Biochemist: The target is a PTS EIIB type-1 domain-containing protein from Mycoplasmopsis.

Target sequence: MTTGDKWKIATLTIFTLGFCWVYWSVKNKKVKKLKKGEINKLDSSMDTLELINLLGGKSNISSVSNTISRIKVIINDKSIVQKDKLEQLKYVSGIMISSNNVSLVVGDYAKKLSEELNNEIAK

Starting minibinder: SEEERIRRKLIGLVKRIASLMKGRHDKEELESLYNEVMSAIAEANIDEMFSIVKFLMRYAIGVIKDEELRAEVLSAIAEFVGSV

Structural biologist: All the structures and binding outcomes here are computed predictions, not measurements.

Biochemist: Binder F55, in helix 3, rests against target G94, I95, M96 and V105. Is F55Y likely to reinforce the interaction?

Structural biologist: Yes, it is likely reinforced, and this design becomes the incumbent, the base for further mutations. Tyrosine keeps those contacts and adds target S103, while the pose shifts and binder S51 loses its hydrogen bond to target K83. A hydroxyl-bearing ring probably suits this hydrophobic patch with its polar edge.

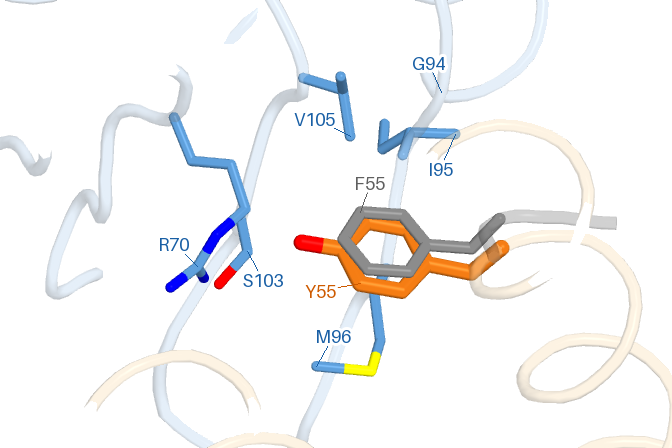
F55Y, old side chain gray and new orange, with target R70, G94, I95, M96, S103 and V105 in blue. The close-ups each come from a single predicted structure, whose polar contacts are dashed; the text goes by what most predictions agree on, which may be fewer bonds.

Biochemist: Y55I replaces that ring, and V81L changes a helix 4 residue touching target T11. Does this design bind less well than the incumbent?

Structural biologist: Yes, far less well in the prediction, and no reliable pose emerges. Isoleucine may cover the patch poorly, but the two mutations' effects can't be separated.

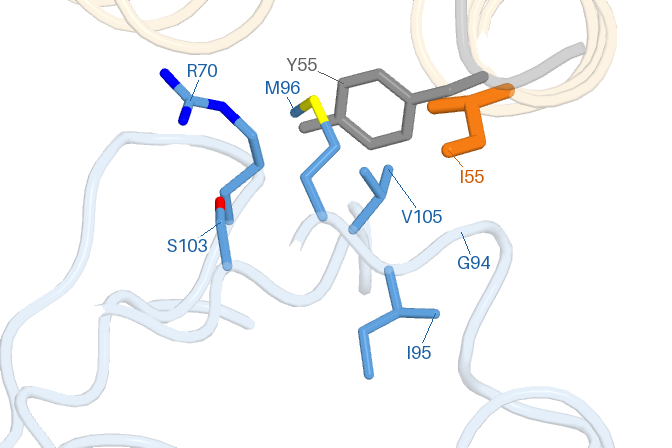
Y55I with target R70, G94, I95, M96, S103 and V105.

Biochemist: Binder E36, in helix 2, forms a salt bridge with target R70, touches K72 and hydrogen-bonds to S103. Binder M57, in helix 3, has no consistent contact. Is binding lost with E36D and M57R?

Structural biologist: No, a gain is predicted, and both join the incumbent. In a shifted pose, D36 forms salt bridges with both target R70 and K72, and binder Y55 hydrogen-bonds to that R70. R57 finds no regular partner. The added charge pairing might help, though this design alone can't assign credit.

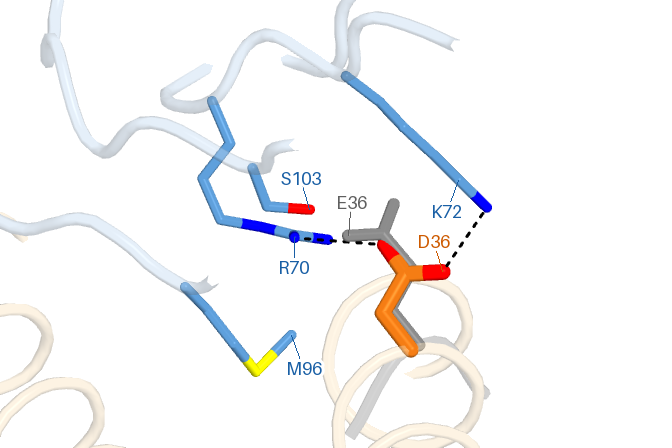
E36D with target R70, K72, M96 and S103.

Biochemist: D36E reverts that doubly paired aspartate, keeping binder R57. Does it bind more tightly than the incumbent?

Structural biologist: No, predicted binding is essentially unchanged, so D36 stays. Glutamate regains target S103, while the salt bridge to K72 and binder Y55's bond to target R70 disappear. Either acid seems adequate, which points to M57R for the earlier gain, although the contacts don't explain how.

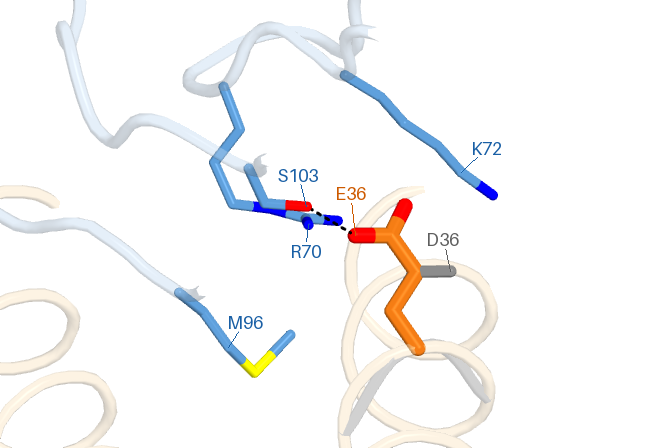
D36E with target R70, K72, M96 and S103, the old binder overlaid on the new pose.

Biochemist: Binder E43, in helix 2, hydrogen-bonds to target S99, and binder Y59, in helix 3, lies against target R70 and V105. Do E43N and Y59R undermine what the incumbent does well?

Structural biologist: Yes, they are predicted to undermine it severely, leaving no trustworthy pose. Arginine may be repelled by target R70, but E43N could also contribute.

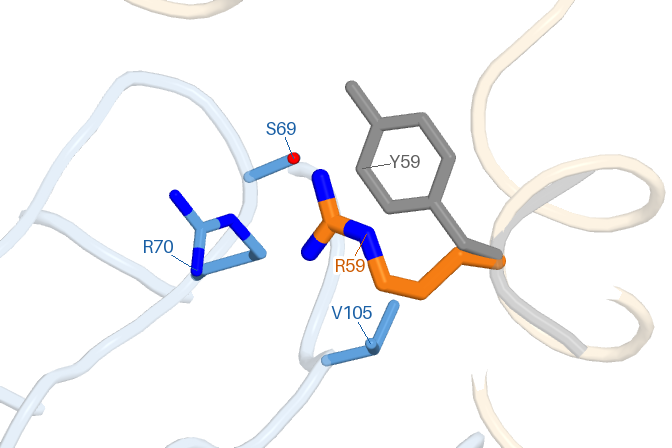
Y59R with target S69, R70 and V105, the variant overlaid on the earlier pose.

Biochemist: Binder L33, in helix 2, also leans on target R70. Are L33E and Y59E likely to reinforce the interaction?

Structural biologist: No, it is likely much undermined. E33 forms a salt bridge with target R70, but E59 only grazes R70 and V105. The binder shifts, losing contacts with target I68 and S69. Complementary charge apparently can't replace the packing around that arginine.

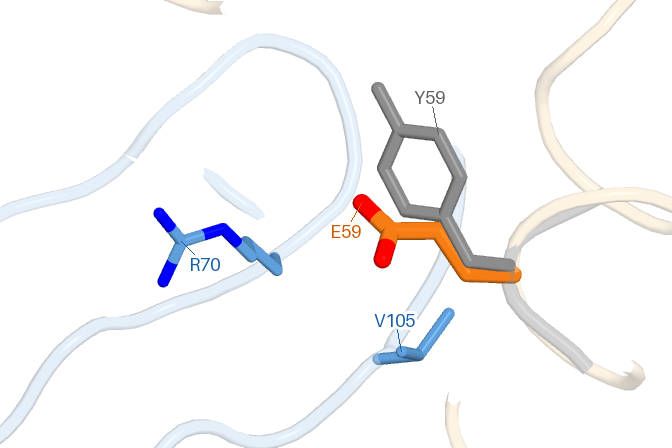
Y59E with target R70 and V105, the old binder overlaid on the new pose.

Biochemist: L33W enlarges that same leucine beside target R70. Does this design bind less well?

Structural biologist: Yes, it is expected to bind less well. Tryptophan hardly reaches R70, the pose moves, and binder I52 leaves target M96. The ring probably fits poorly in leucine's space.

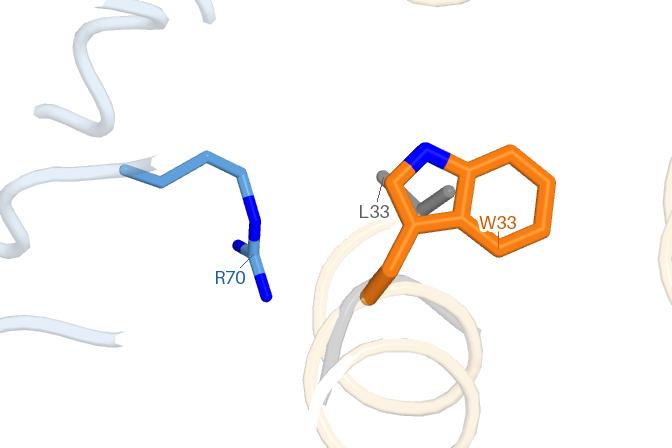
L33W with target R70, the old binder overlaid on the new pose.

Biochemist: Neighboring binder S32 hydrogen-bonds to target R70. Is binding lost with S32M?

Structural biologist: Yes, predicted binding declines sharply. Methionine touches target T67 and bonds to R70 through its own backbone. A long, greasy side chain seems ill suited to this polar spot.

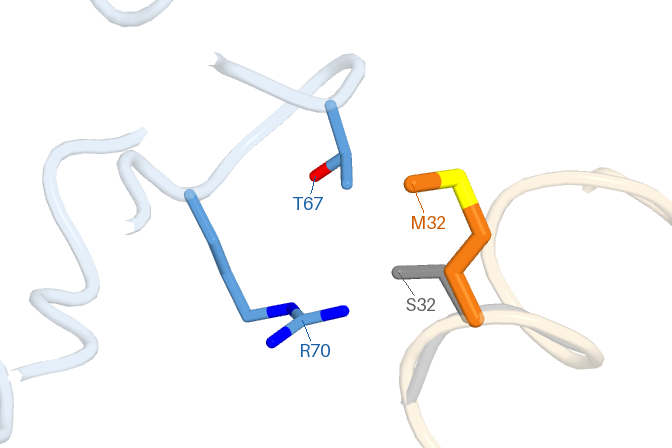
S32M with target T67 and R70, the old binder overlaid on the new pose.

Biochemist: Binder D47 in helix 3 and G82 in helix 4 make no lasting target contact. With D47P and G82E, is binding tighter?

Structural biologist: No, computed binding is essentially unchanged, and the incumbent stays. The pose shifts, but neither new residue engages the target consistently, which may explain the tolerance.

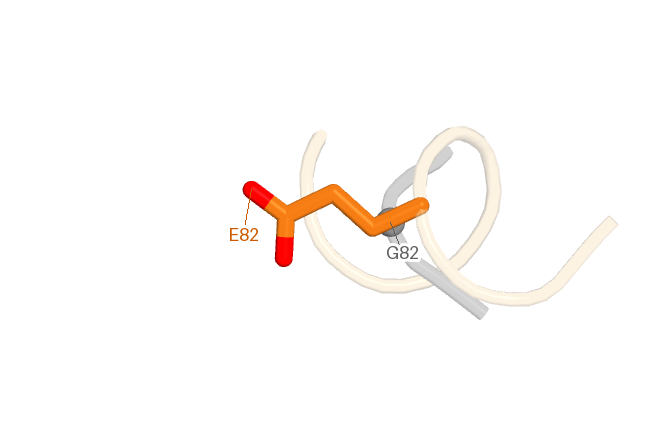
G82E, with no target residue near enough to draw.

Biochemist: Binder V37, in helix 2, sits against target M96. Does V37M undermine what the incumbent does well?

Structural biologist: Yes, it is predicted to. Methionine still meets M96, but the pose changes, suggesting that the longer side chain crowds a snug contact.

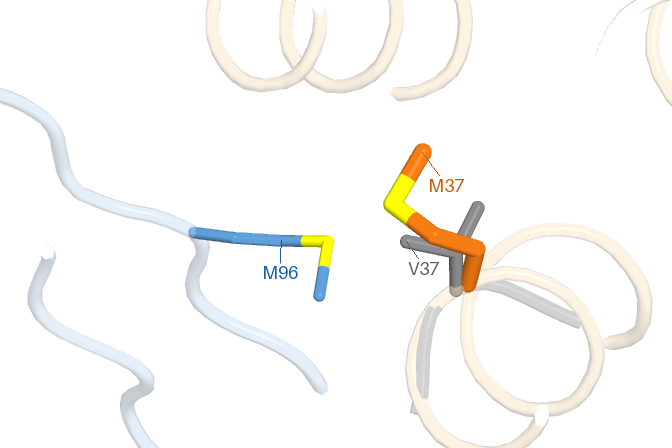
V37M with target M96, the old binder overlaid on the new pose.

Biochemist: Y59W changes only the tyrosine lying on target R70 and V105. Is the interaction likely to be reinforced?

Structural biologist: No, it is likely undermined. Tryptophan keeps both partners, so the contacts offer little explanation. Tyrosine's shape or hydroxyl may simply fit better.

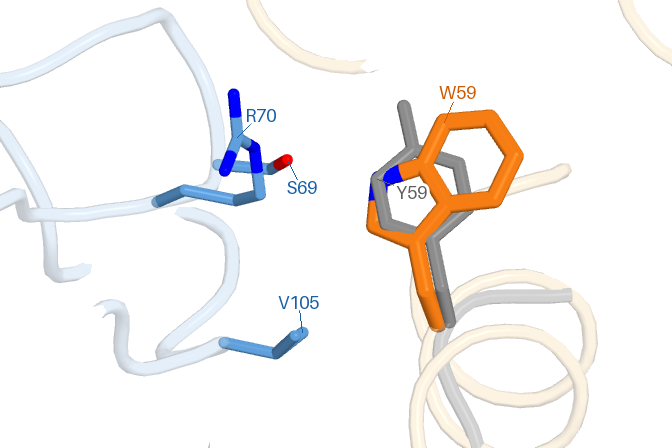
Y59W with target S69, R70 and V105.

Biochemist: L33E with Y59D again replaces the leucine and tyrosine that touch target R70. Does this design bind less well than the incumbent?

Structural biologist: Yes, far less well, as modelled. E33 pairs with target R70, but D59 merely brushes S69, R70 and V105. In the shifted pose, binder E29 loses hydrogen bonds to target T67 and S69. Lost packing is again plausible, though neither mutation is isolated.

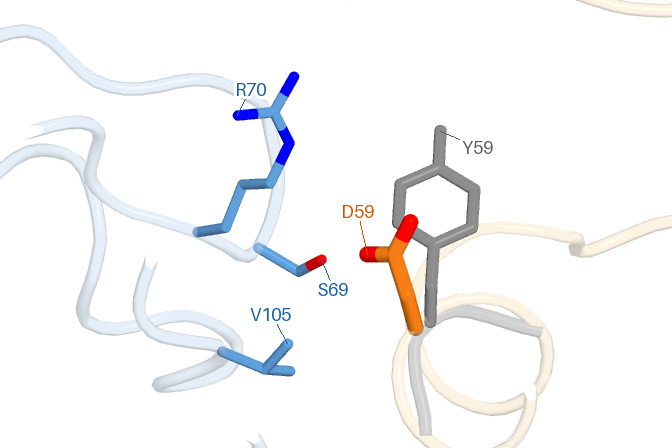
Y59D with target S69, R70 and V105, the old binder overlaid on the new pose.

Biochemist: Binder A40, in helix 2, touches target M96. Is binding lost with A40Y?

Structural biologist: Yes, predicted binding declines. Tyrosine contacts target M96 and S98 and hydrogen-bonds to N101, but binder V37 leaves M96 and binder E43 loses its bond to the backbone of target S99. The added bulk probably displaces the helix.

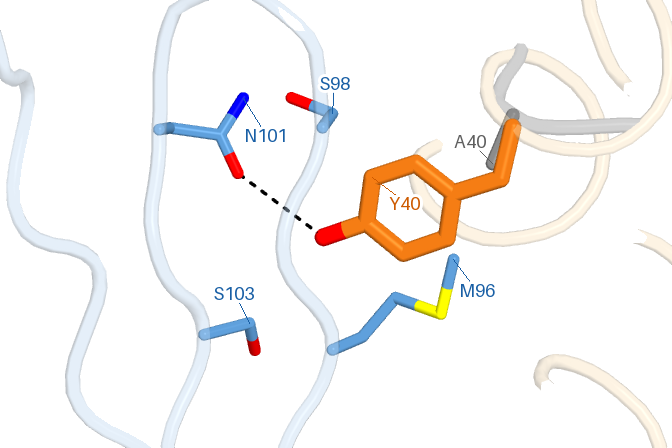
A40Y with target M96, S98, N101 and S103, the old binder overlaid on the new pose.

Biochemist: Binder V63, in helix 3, meets S69 in a target loop. Does the V63L design bind more tightly?

Structural biologist: No, predicted binding is weaker. Leucine keeps target S69 and adds V105, while binder E29 loses its bond to the backbone of target I68. The extra reach may disturb the fit along that loop.

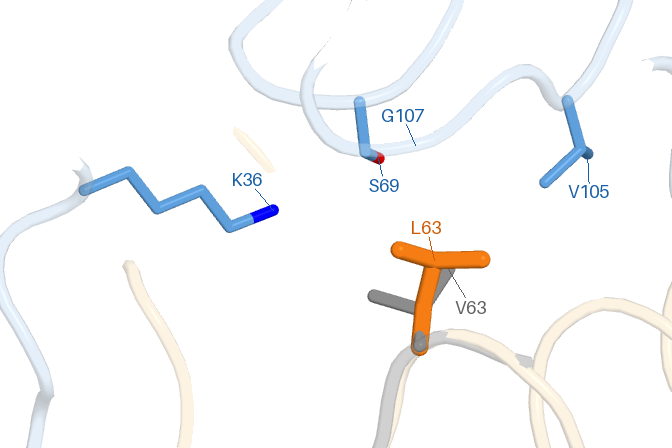
V63L with target K36, S69, V105 and G107, the old binder overlaid on the new pose.

Biochemist: Binder S32 bonds to target R70, while binder R58, in helix 3, touches target S93 and G94 and bonds to S93's backbone. Do S32D and R58K undermine the incumbent?

Structural biologist: No, the design is predicted to keep pace, so the incumbent remains. D32 touches target T67 and forms salt bridges with R70 and K72. K58 keeps the packing but loses the hydrogen bond. As the pose shifts, binder D36 trades target K72 for M96, N101 and S103, so gains and losses may cancel.

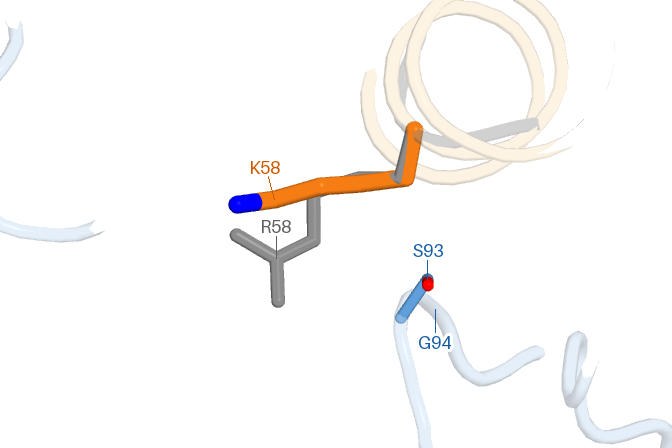
R58K with target S93 and G94, the old binder overlaid on the new pose.

Biochemist: R58G removes that side chain from beside target S93 and G94. Is the interaction likely to be reinforced?

Structural biologist: Yes, it is likely reinforced, making this the incumbent. Glycine's backbone hydrogen-bonds to target S93, binder Y55 gains a bond to target S103, and binder E29 settles against target I68. Removing a long side chain may let helix 3 sit more comfortably.

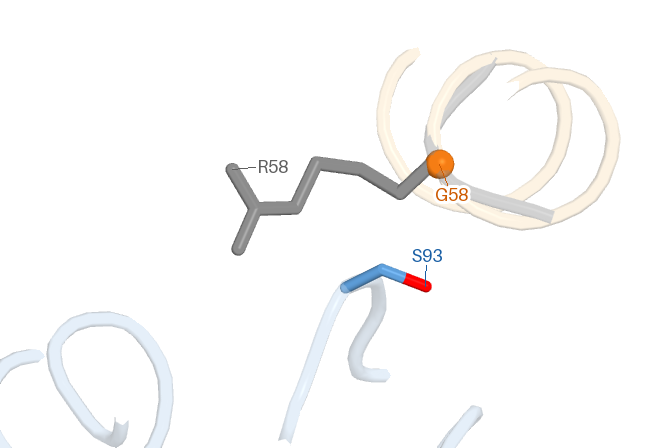
R58G with target S93, the old binder overlaid on the new pose.

Biochemist: Which design ranks best overall?

Structural biologist: The one carrying E36D, F55Y, M57R and R58G. It has a confidently modelled interface and is predicted to bind far better than the start.

Its sequence: SEEERIRRKLIGLVKRIASLMKGRHDKEELESLYNDVMSAIAEANIDEMFSIVKYLRGYAIGVIKDEELRAEVLSAIAEFVGSV

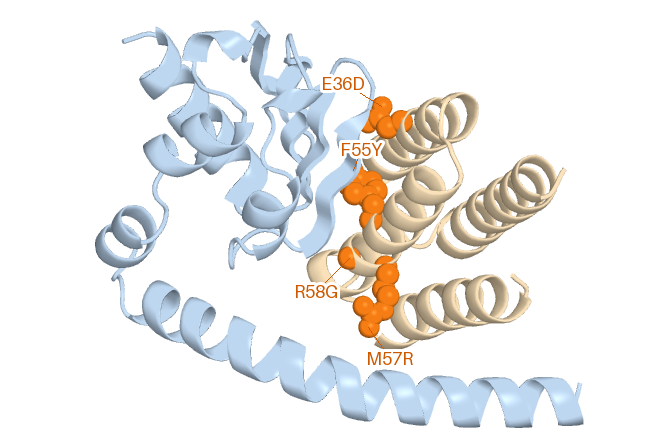
The final complex, target pale blue and binder pale orange, with side chains that differ from the start as orange spheres.

Biochemist: What does this target want from a binder?

Structural biologist: The predictions favor binder helices 2 and 3 fitted closely over target R70, M96 and V105. On the binder, that means tyrosines at 55 and 59, leucine at 33, compact hydrophobic residues at 37, 40 and 63, and glycine at 58. Arginine at 57 seems helpful, for unclear reasons.

Around target R70 and K72, they favor either acid at binder 36 and a small polar residue at 32, with binder E29 holding the neighboring target loop.

They disfavor extra bulk at binder 33, 37, 40, 59 and 63, even when it adds contacts, and methionine at 32. Every design that gives up the ring at 55 or 59 is predicted to fare far worse, though each carries a second mutation.